# Side-chain changes in a minibinder against a bacterial DUF5615 domain-containing protein

Target, a DUF5615 domain-containing protein: MTERYLANENFPGEMVRQLRNQGNDVLYAAESLVGSSDQAILDTALSQDRVVLTFDRDFGELVFRHRTPPASGIVLFRPGALSPNALLSFLQDFFASNPTVRNFFTVASPGQFRQVSLSDRRDAPL

Starting binder, 65 residues: QKKKKKKLKKRKKRKEFKKIYKKAKNKPKTFYQFLDLLEKNGVTEKEMEENFDEVFDVIAELQNQ

In silico complex, binder last:
């Protein structure tokens, strides 16, 4: 399954390369949005229909403040203290599990993730 | 000591948010619906922001039950 992402500045470039090789459309903030505010990152993600990939807890607080979905999805990674190789493995494992992240606020830790939907998607009662 | 008191405060907030969720006639289905529910029950924006993890954990946990 392929997706449209916006990877925030501190997201590992090697993981961006792997996601692109898998057919995903990844906008990488370290390449295109250098120096942009967190709000500008969210505005871009919403306008371009992208799921944000971030380690920054401040994005969780911004999601809270918006009162409406600020992007087409958000994945907040909480790896803890991991070596660079373990961090890459954590990210690889997460994406390999092929989770549905569109329309969710997802918080991912090693070995698990939890999520809540951002909107009702109004097209069905179920 | 400070860590213990902070942990206890977080437990109390989590319990409060769970109670509000469980009492609701119409269960919130989205993160923002839960924030609206909490606000209607007197939880301030500052409290929700300061306890963001507890808000998220409650709705994520209970929605999957």
């Amino acid at each position: 399954m392929t997706e449209r992402y916006l990877a925030n500045e501190n997201f590992p470039g090697e993981m961006v390369r792997q996601l692109r090789n898998q057919g995903n459309d990844v906008l990488y903030a370290a390449e295109s949005l250098v120096g942009s505010s967190d709000q500008a990152i969210l505005d871009t993600a919403l306008s371009q229909d992208r799921v944000v990939l971030t380690f920054d807890r401040d994005f969780g607080e911004l999601v809270f403040r918006h009162r409406t979905p600020p992007a087409s999805g958000i994945v907040l990674f909480r790896p803890g203290a991991l070596s660079p190789n373990a961090l890459l493995s954590f990210l690889q494992d997460f994406f390999a599990s092929n989770p549905t992240v569109r329309n969710f606020f997802t918080v991912a830790s090693p070995g698990q993730f939890r999520q809540v939907s951002l909107s009702d998607r109004r097209d069905a009662p179920l | 000591q400070k860590k213990k008191k902070k942990k206890l405060k977080k437990r109390k907030k989590r319990k409060e948010f769970k109670k509000i969720y469980k009492k609701a006639k119409n269960k919130p289905k989205t993160f923002y619906q839960f924030l609206d529910l909490l606000e209607k029950n007197g939880v301030t924006e500052k409290e929700m922001e300061e306890n963001f993890d507890e808000v998220f954990d409650v709705i994520a946990e209970l929605q999957n039950q």

The site on the target comprised a helix bearing R57, G60, E61, V63, F64 and R65, the following loop from R67 to P70, and strands carrying L76, F105, V107 and R114 to S117. R78 and L118 to D120 lay in loops nearby. The binder approached with its second and third helices and the loop preceding helix 2.

All structures were modelled, and every effect on binding was a computational judgment of the predicted interface, with nothing measured. Each mutant was built on the best design so far, called the baseline, and compared with it.

## E49D

E49D in the binder was expected to lower affinity for the target. The helix 3 glutamate had rested against the target's F64 and formed a salt bridge with its R65. Aspartate, one methylene shorter, still touched F64 but lost the bridge and lay near the target's E61. An attraction had apparently been exchanged for a repulsion, and the change was discarded.

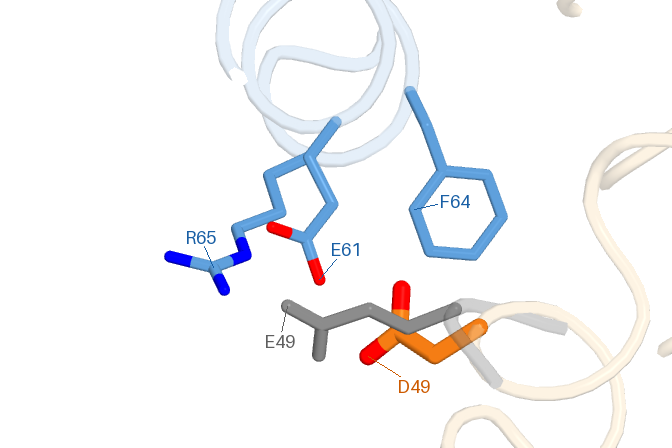
E49D near target E61, F64 and R65, with the old side chain gray, the new one orange and target residues blue. Dashes in these pictures mark polar contacts in a single prediction; the description keeps to bonds found in a majority of the models.

## Y32L and E45Q

The Y32L/E45Q mutant was predicted to bind about as well as the baseline. In helix 2, leucine gave up the tyrosine's hydrogen bonds to the backbone of target V63 and T68, but still packed on the R67 to P69 loop and made a backbone hydrogen bond with L118. In helix 3, glutamine traded a salt bridge to target R67 for packing and a hydrogen bond at F64. Gains may have offset losses, and neither change was kept.

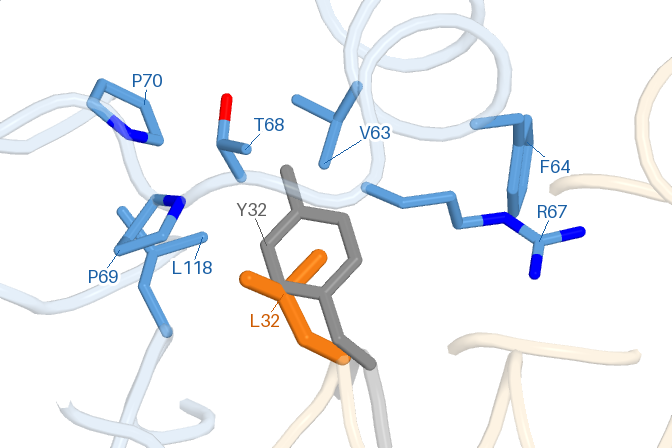
Y32L beside target V63, the R67 to P70 loop and L118.

## T30N and E49I

The T30N/E49I mutant showed improved predicted binding and became the baseline. Asparagine, in the loop before helix 2, stayed against target S117 to S119 but no longer touched D120. Isoleucine packed on target E61, F64 and R65, while the binder's E45 took over the salt bridge to R65. A nonpolar side chain plausibly suited the aromatic ring and the aliphatic stems of its charged neighbors, although the gain could not be assigned to either change alone.

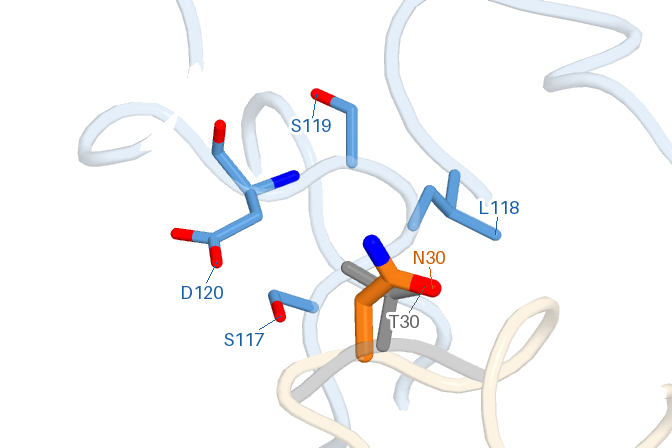
T30N alongside target S117, L118, S119 and D120.

## Y32F

Y32F was expected to leave affinity essentially intact and was not adopted. Removing the hydroxyl removed a hydrogen bond to the backbone of target V63, but the ring still packed on V63, R67, T68, P69 and L118. Together with the earlier leucine, this suggested that covering the loop mattered more than the hydroxyl did.

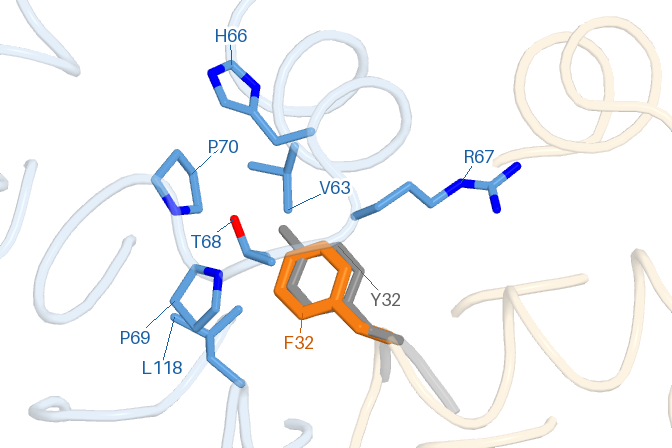
Y32F among target V63, R67, T68, P69 and L118.

## L35E

For the L35E mutant, the modelled interface bound far worse, and leucine was retained. This helix 2 residue had packed on the target's F64. Glutamate touched the same ring and even gained a salt bridge to target R67, while the binder's K29 lost its hold on S117 and D120. The likely cost was stripping water from a carboxylate in a nonpolar setting, which the new ion pair did not repay.

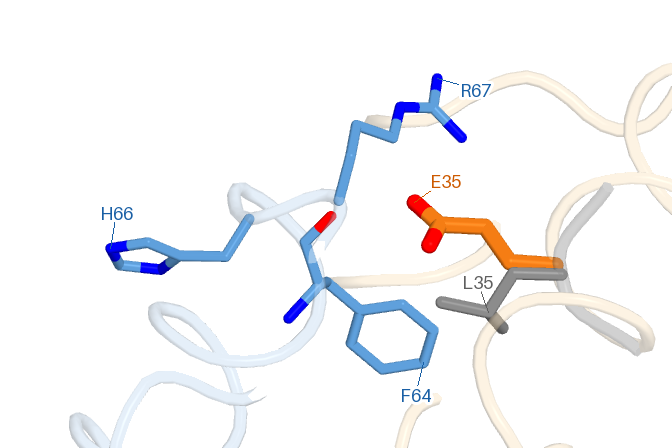
L35E next to target F64, H66 and R67.

## A60G

A60G was predicted to reduce binding and was dropped. The helix 3 alanine had only grazed target R114 and Q115, and glycine grazed Q115, so the contacts explained little. Glycine's flexibility may have destabilized the helix.

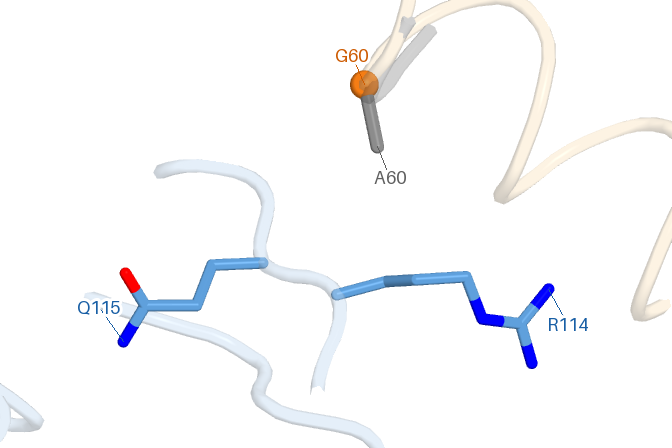
A60G near target R114 and Q115.

## K29N

K29N in the binder was expected to make little difference to affinity, so lysine stayed. Both residues at this loop position made a backbone hydrogen bond to target S117. Asparagine replaced the packing on D120 with a hydrogen bond to target R122, and the binder's Q33 bonded to D120. The exchange of polar contacts appeared to be roughly even.

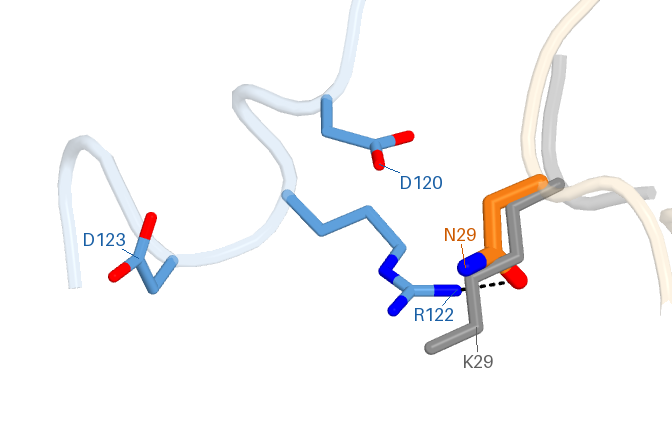
K29N with target D120, R122 and D123.

## F52M

For the F52M mutant, the interface was computed to bind better, and the change was carried forward. The helix 3 phenylalanine had spanned target G60, F64, L76, R78, F105 and V107. Methionine lay instead along the target helix, on R57, G60, E61 and F64. Its flexible chain may have fitted the space over G60 more comfortably than a rigid ring, enough to outweigh the lost strand contacts and the loss of the binder's E45 bridge to target R65.

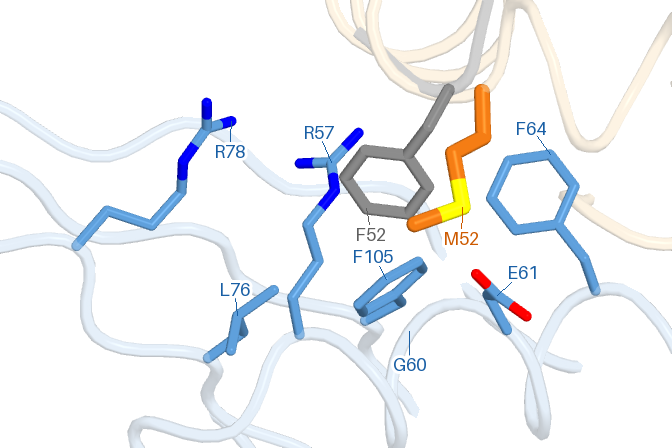
F52M amid target R57, G60, E61, F64, L76, R78 and F105.

## D57E

The D57E mutant showed essentially unchanged predicted binding and was set aside. The binder's helix 3 aspartate had packed and formed a salt bridge with target R114, whereas the longer glutamate scarcely reached it. That ion pair therefore seemed to contribute little, as is common where water competes for the charges.

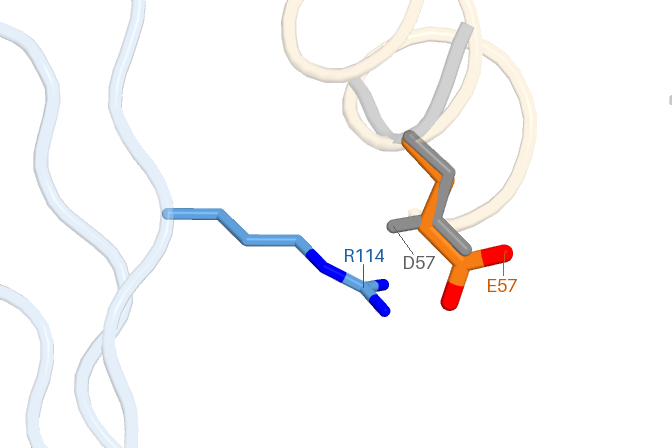
D57E opposite target R114.

## F31L and D53F

Together, F31L and D53F were expected to raise affinity, and both entered the baseline. At the start of helix 2, leucine kept the packing on target F64 and V116 and the backbone hydrogen bond with S117, but released V63 and F105. In helix 3, phenylalanine replaced salt bridges to target R57 and R78 with packing on both arginines and on L76. An aromatic ring can lie favorably against arginine, and this one covered ground vacated by F52M. Neither change was tested separately.

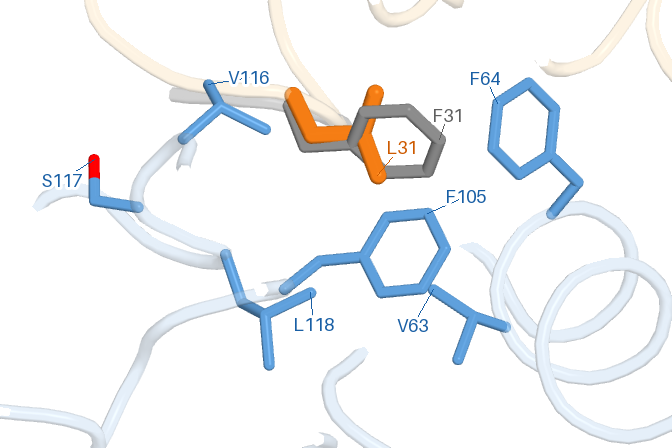
F31L with target V63, F64, F105, V116 and S117.

## M52A

The M52A mutant was predicted to bind worse, so methionine remained. Alanine touched target E61 and F64 but could not reach R57 or G60, and the binder's neighboring F53 lost contact with target R78. Since methionine had outperformed both a larger and a smaller residue, position 52 appeared to need length without the bulk of a ring.

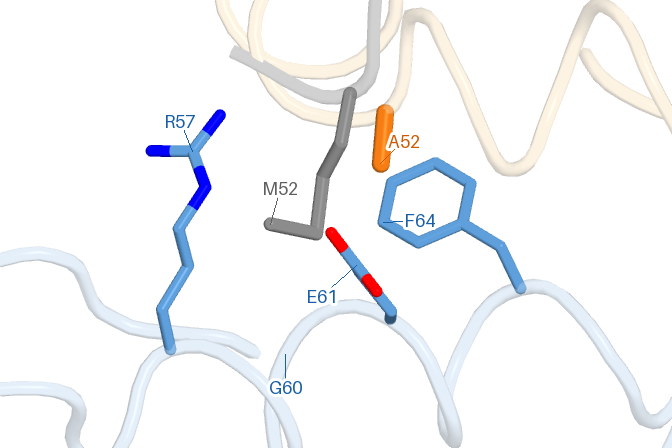
M52A facing target R57, G60, E61 and F64.

## L31S and L35R

The L31S/L35R mutant showed greatly reduced predicted binding and was rejected. Both helix 2 leucines had packed on target F64, with L31 also on V116 and L35 on R67. The mutant could not be placed reliably on the target, so its contacts were unknown. Serine presumably left a gap and arginine brought positive charge toward target R67, but their separate effects were unresolved.

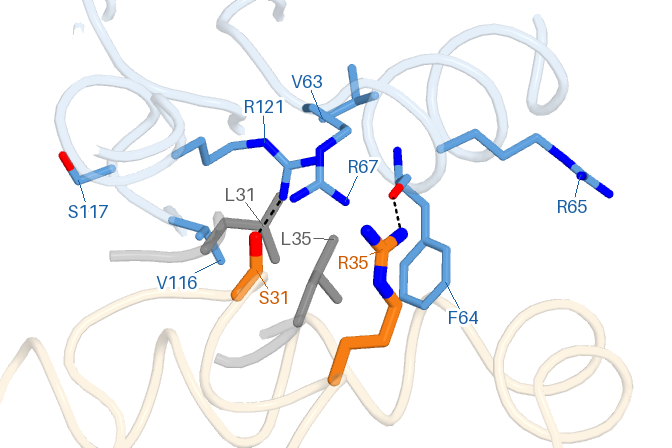
L31S and L35R, with target F64, R65, R67, V116 and S117.

## L35I and E39Y

L35I with E39Y was expected to leave affinity about where it was, and the baseline stood. Isoleucine preserved the contact with target F64, though not with R67. One helical turn away, tyrosine packed on R67 in place of the glutamate's salt bridge. The result was consistent with position 35 needing nonpolar character more than leucine's exact shape.

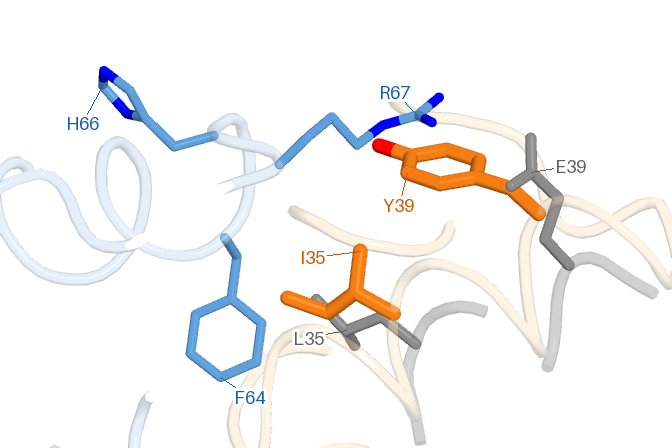
L35I and E39Y beside target F64, H66 and R67.

## F56I

For the F56I mutant, the modelled interface bound better, and it became the baseline. The helix 3 phenylalanine had lain across target F105, V107 and R114 to V116. Isoleucine made a more compact contact with F64 and F105, while the binder's M48 gained packing on F64 and its N30 a hydrogen bond to D120. The smaller side chain may have let the binder settle more closely, though the contacts alone did not establish this.

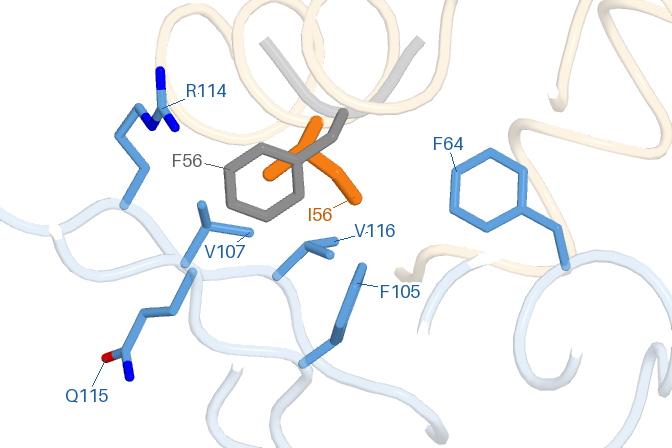
F56I among target F64, F105, V107 and R114 to V116.

## L35D and V55T

The L35D/V55T mutant showed much weaker predicted binding and was not kept. Aspartate in helix 2 and threonine in helix 3 still touched target F64, but brought polar groups where there had been only hydrocarbon. The binder also lost the packing of M48 on F64 and the bridge from E45 to R65. The earlier L35E result made the carboxylate the likelier cause, although threonine may have contributed.

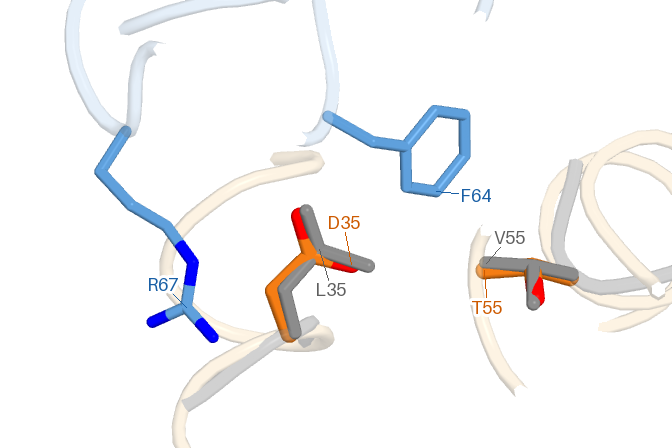
L35D and V55T with target F64 and R67.

## K19E and I59L

K19E with I59L was predicted to leave binding largely unaffected, and neither was adopted. Position 19, in helix 1, made no lasting contact with the target with either charge. In helix 3, leucine packed on target V116 as isoleucine had, so the two isomers appeared interchangeable.

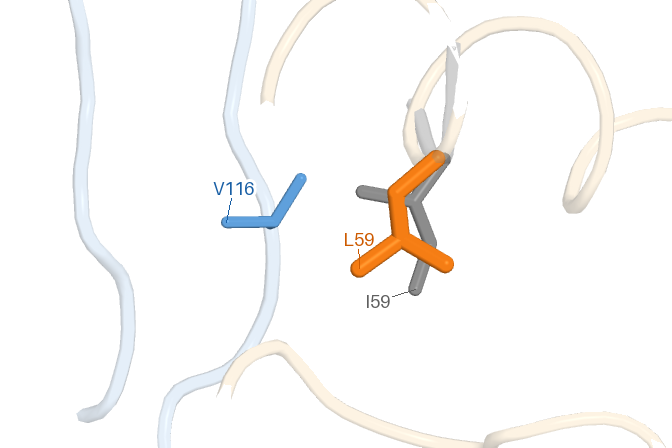
I59L against target V116.

## The resulting design

The best design carried T30N, F31L, E49I, F52M, D53F and F56I. Its interface was modelled with confidence, and it was predicted to bind far better than the starting binder.

Its sequence: QKKKKKKLKKRKKRKEFKKIYKKAKNKPKNLYQFLDLLEKNGVTEKEMIENMFEVIDVIAELQNQ

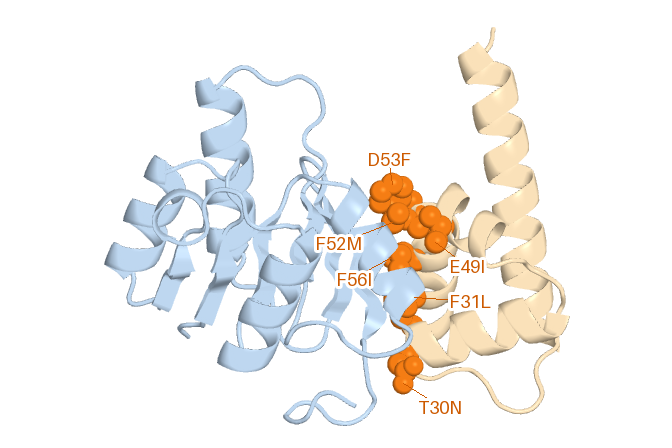
The whole final complex, with the target pale blue, the binder pale orange and side chains that differ from the start as orange spheres.

## What the predictions favored

The interface centered on the target's F64, surrounded by binder L31, L35, M48, I49, M52, V55 and I56. The predictions favored medium-sized nonpolar side chains here, with methionine at 52 and isoleucine at 56 each preferred to phenylalanine. Leucine at 31, isoleucine at 49 and a ring at 53 against target R57, L76 and R78 were also favored, though each only as part of a pair.

Around this core, position 32 accepted tyrosine, phenylalanine or leucine over the target's R67 to P69 loop, and binder residues 29 and 31 held target S117 through backbone hydrogen bonds. Salt bridges from binder positions 39, 45 and 57 appeared replaceable.

The predictions argued most strongly against charge at binder position 35, even when it formed a salt bridge. They also disfavored aspartate at 49 near target E61, shortening position 52 to alanine, and glycine at position 60 in helix 3.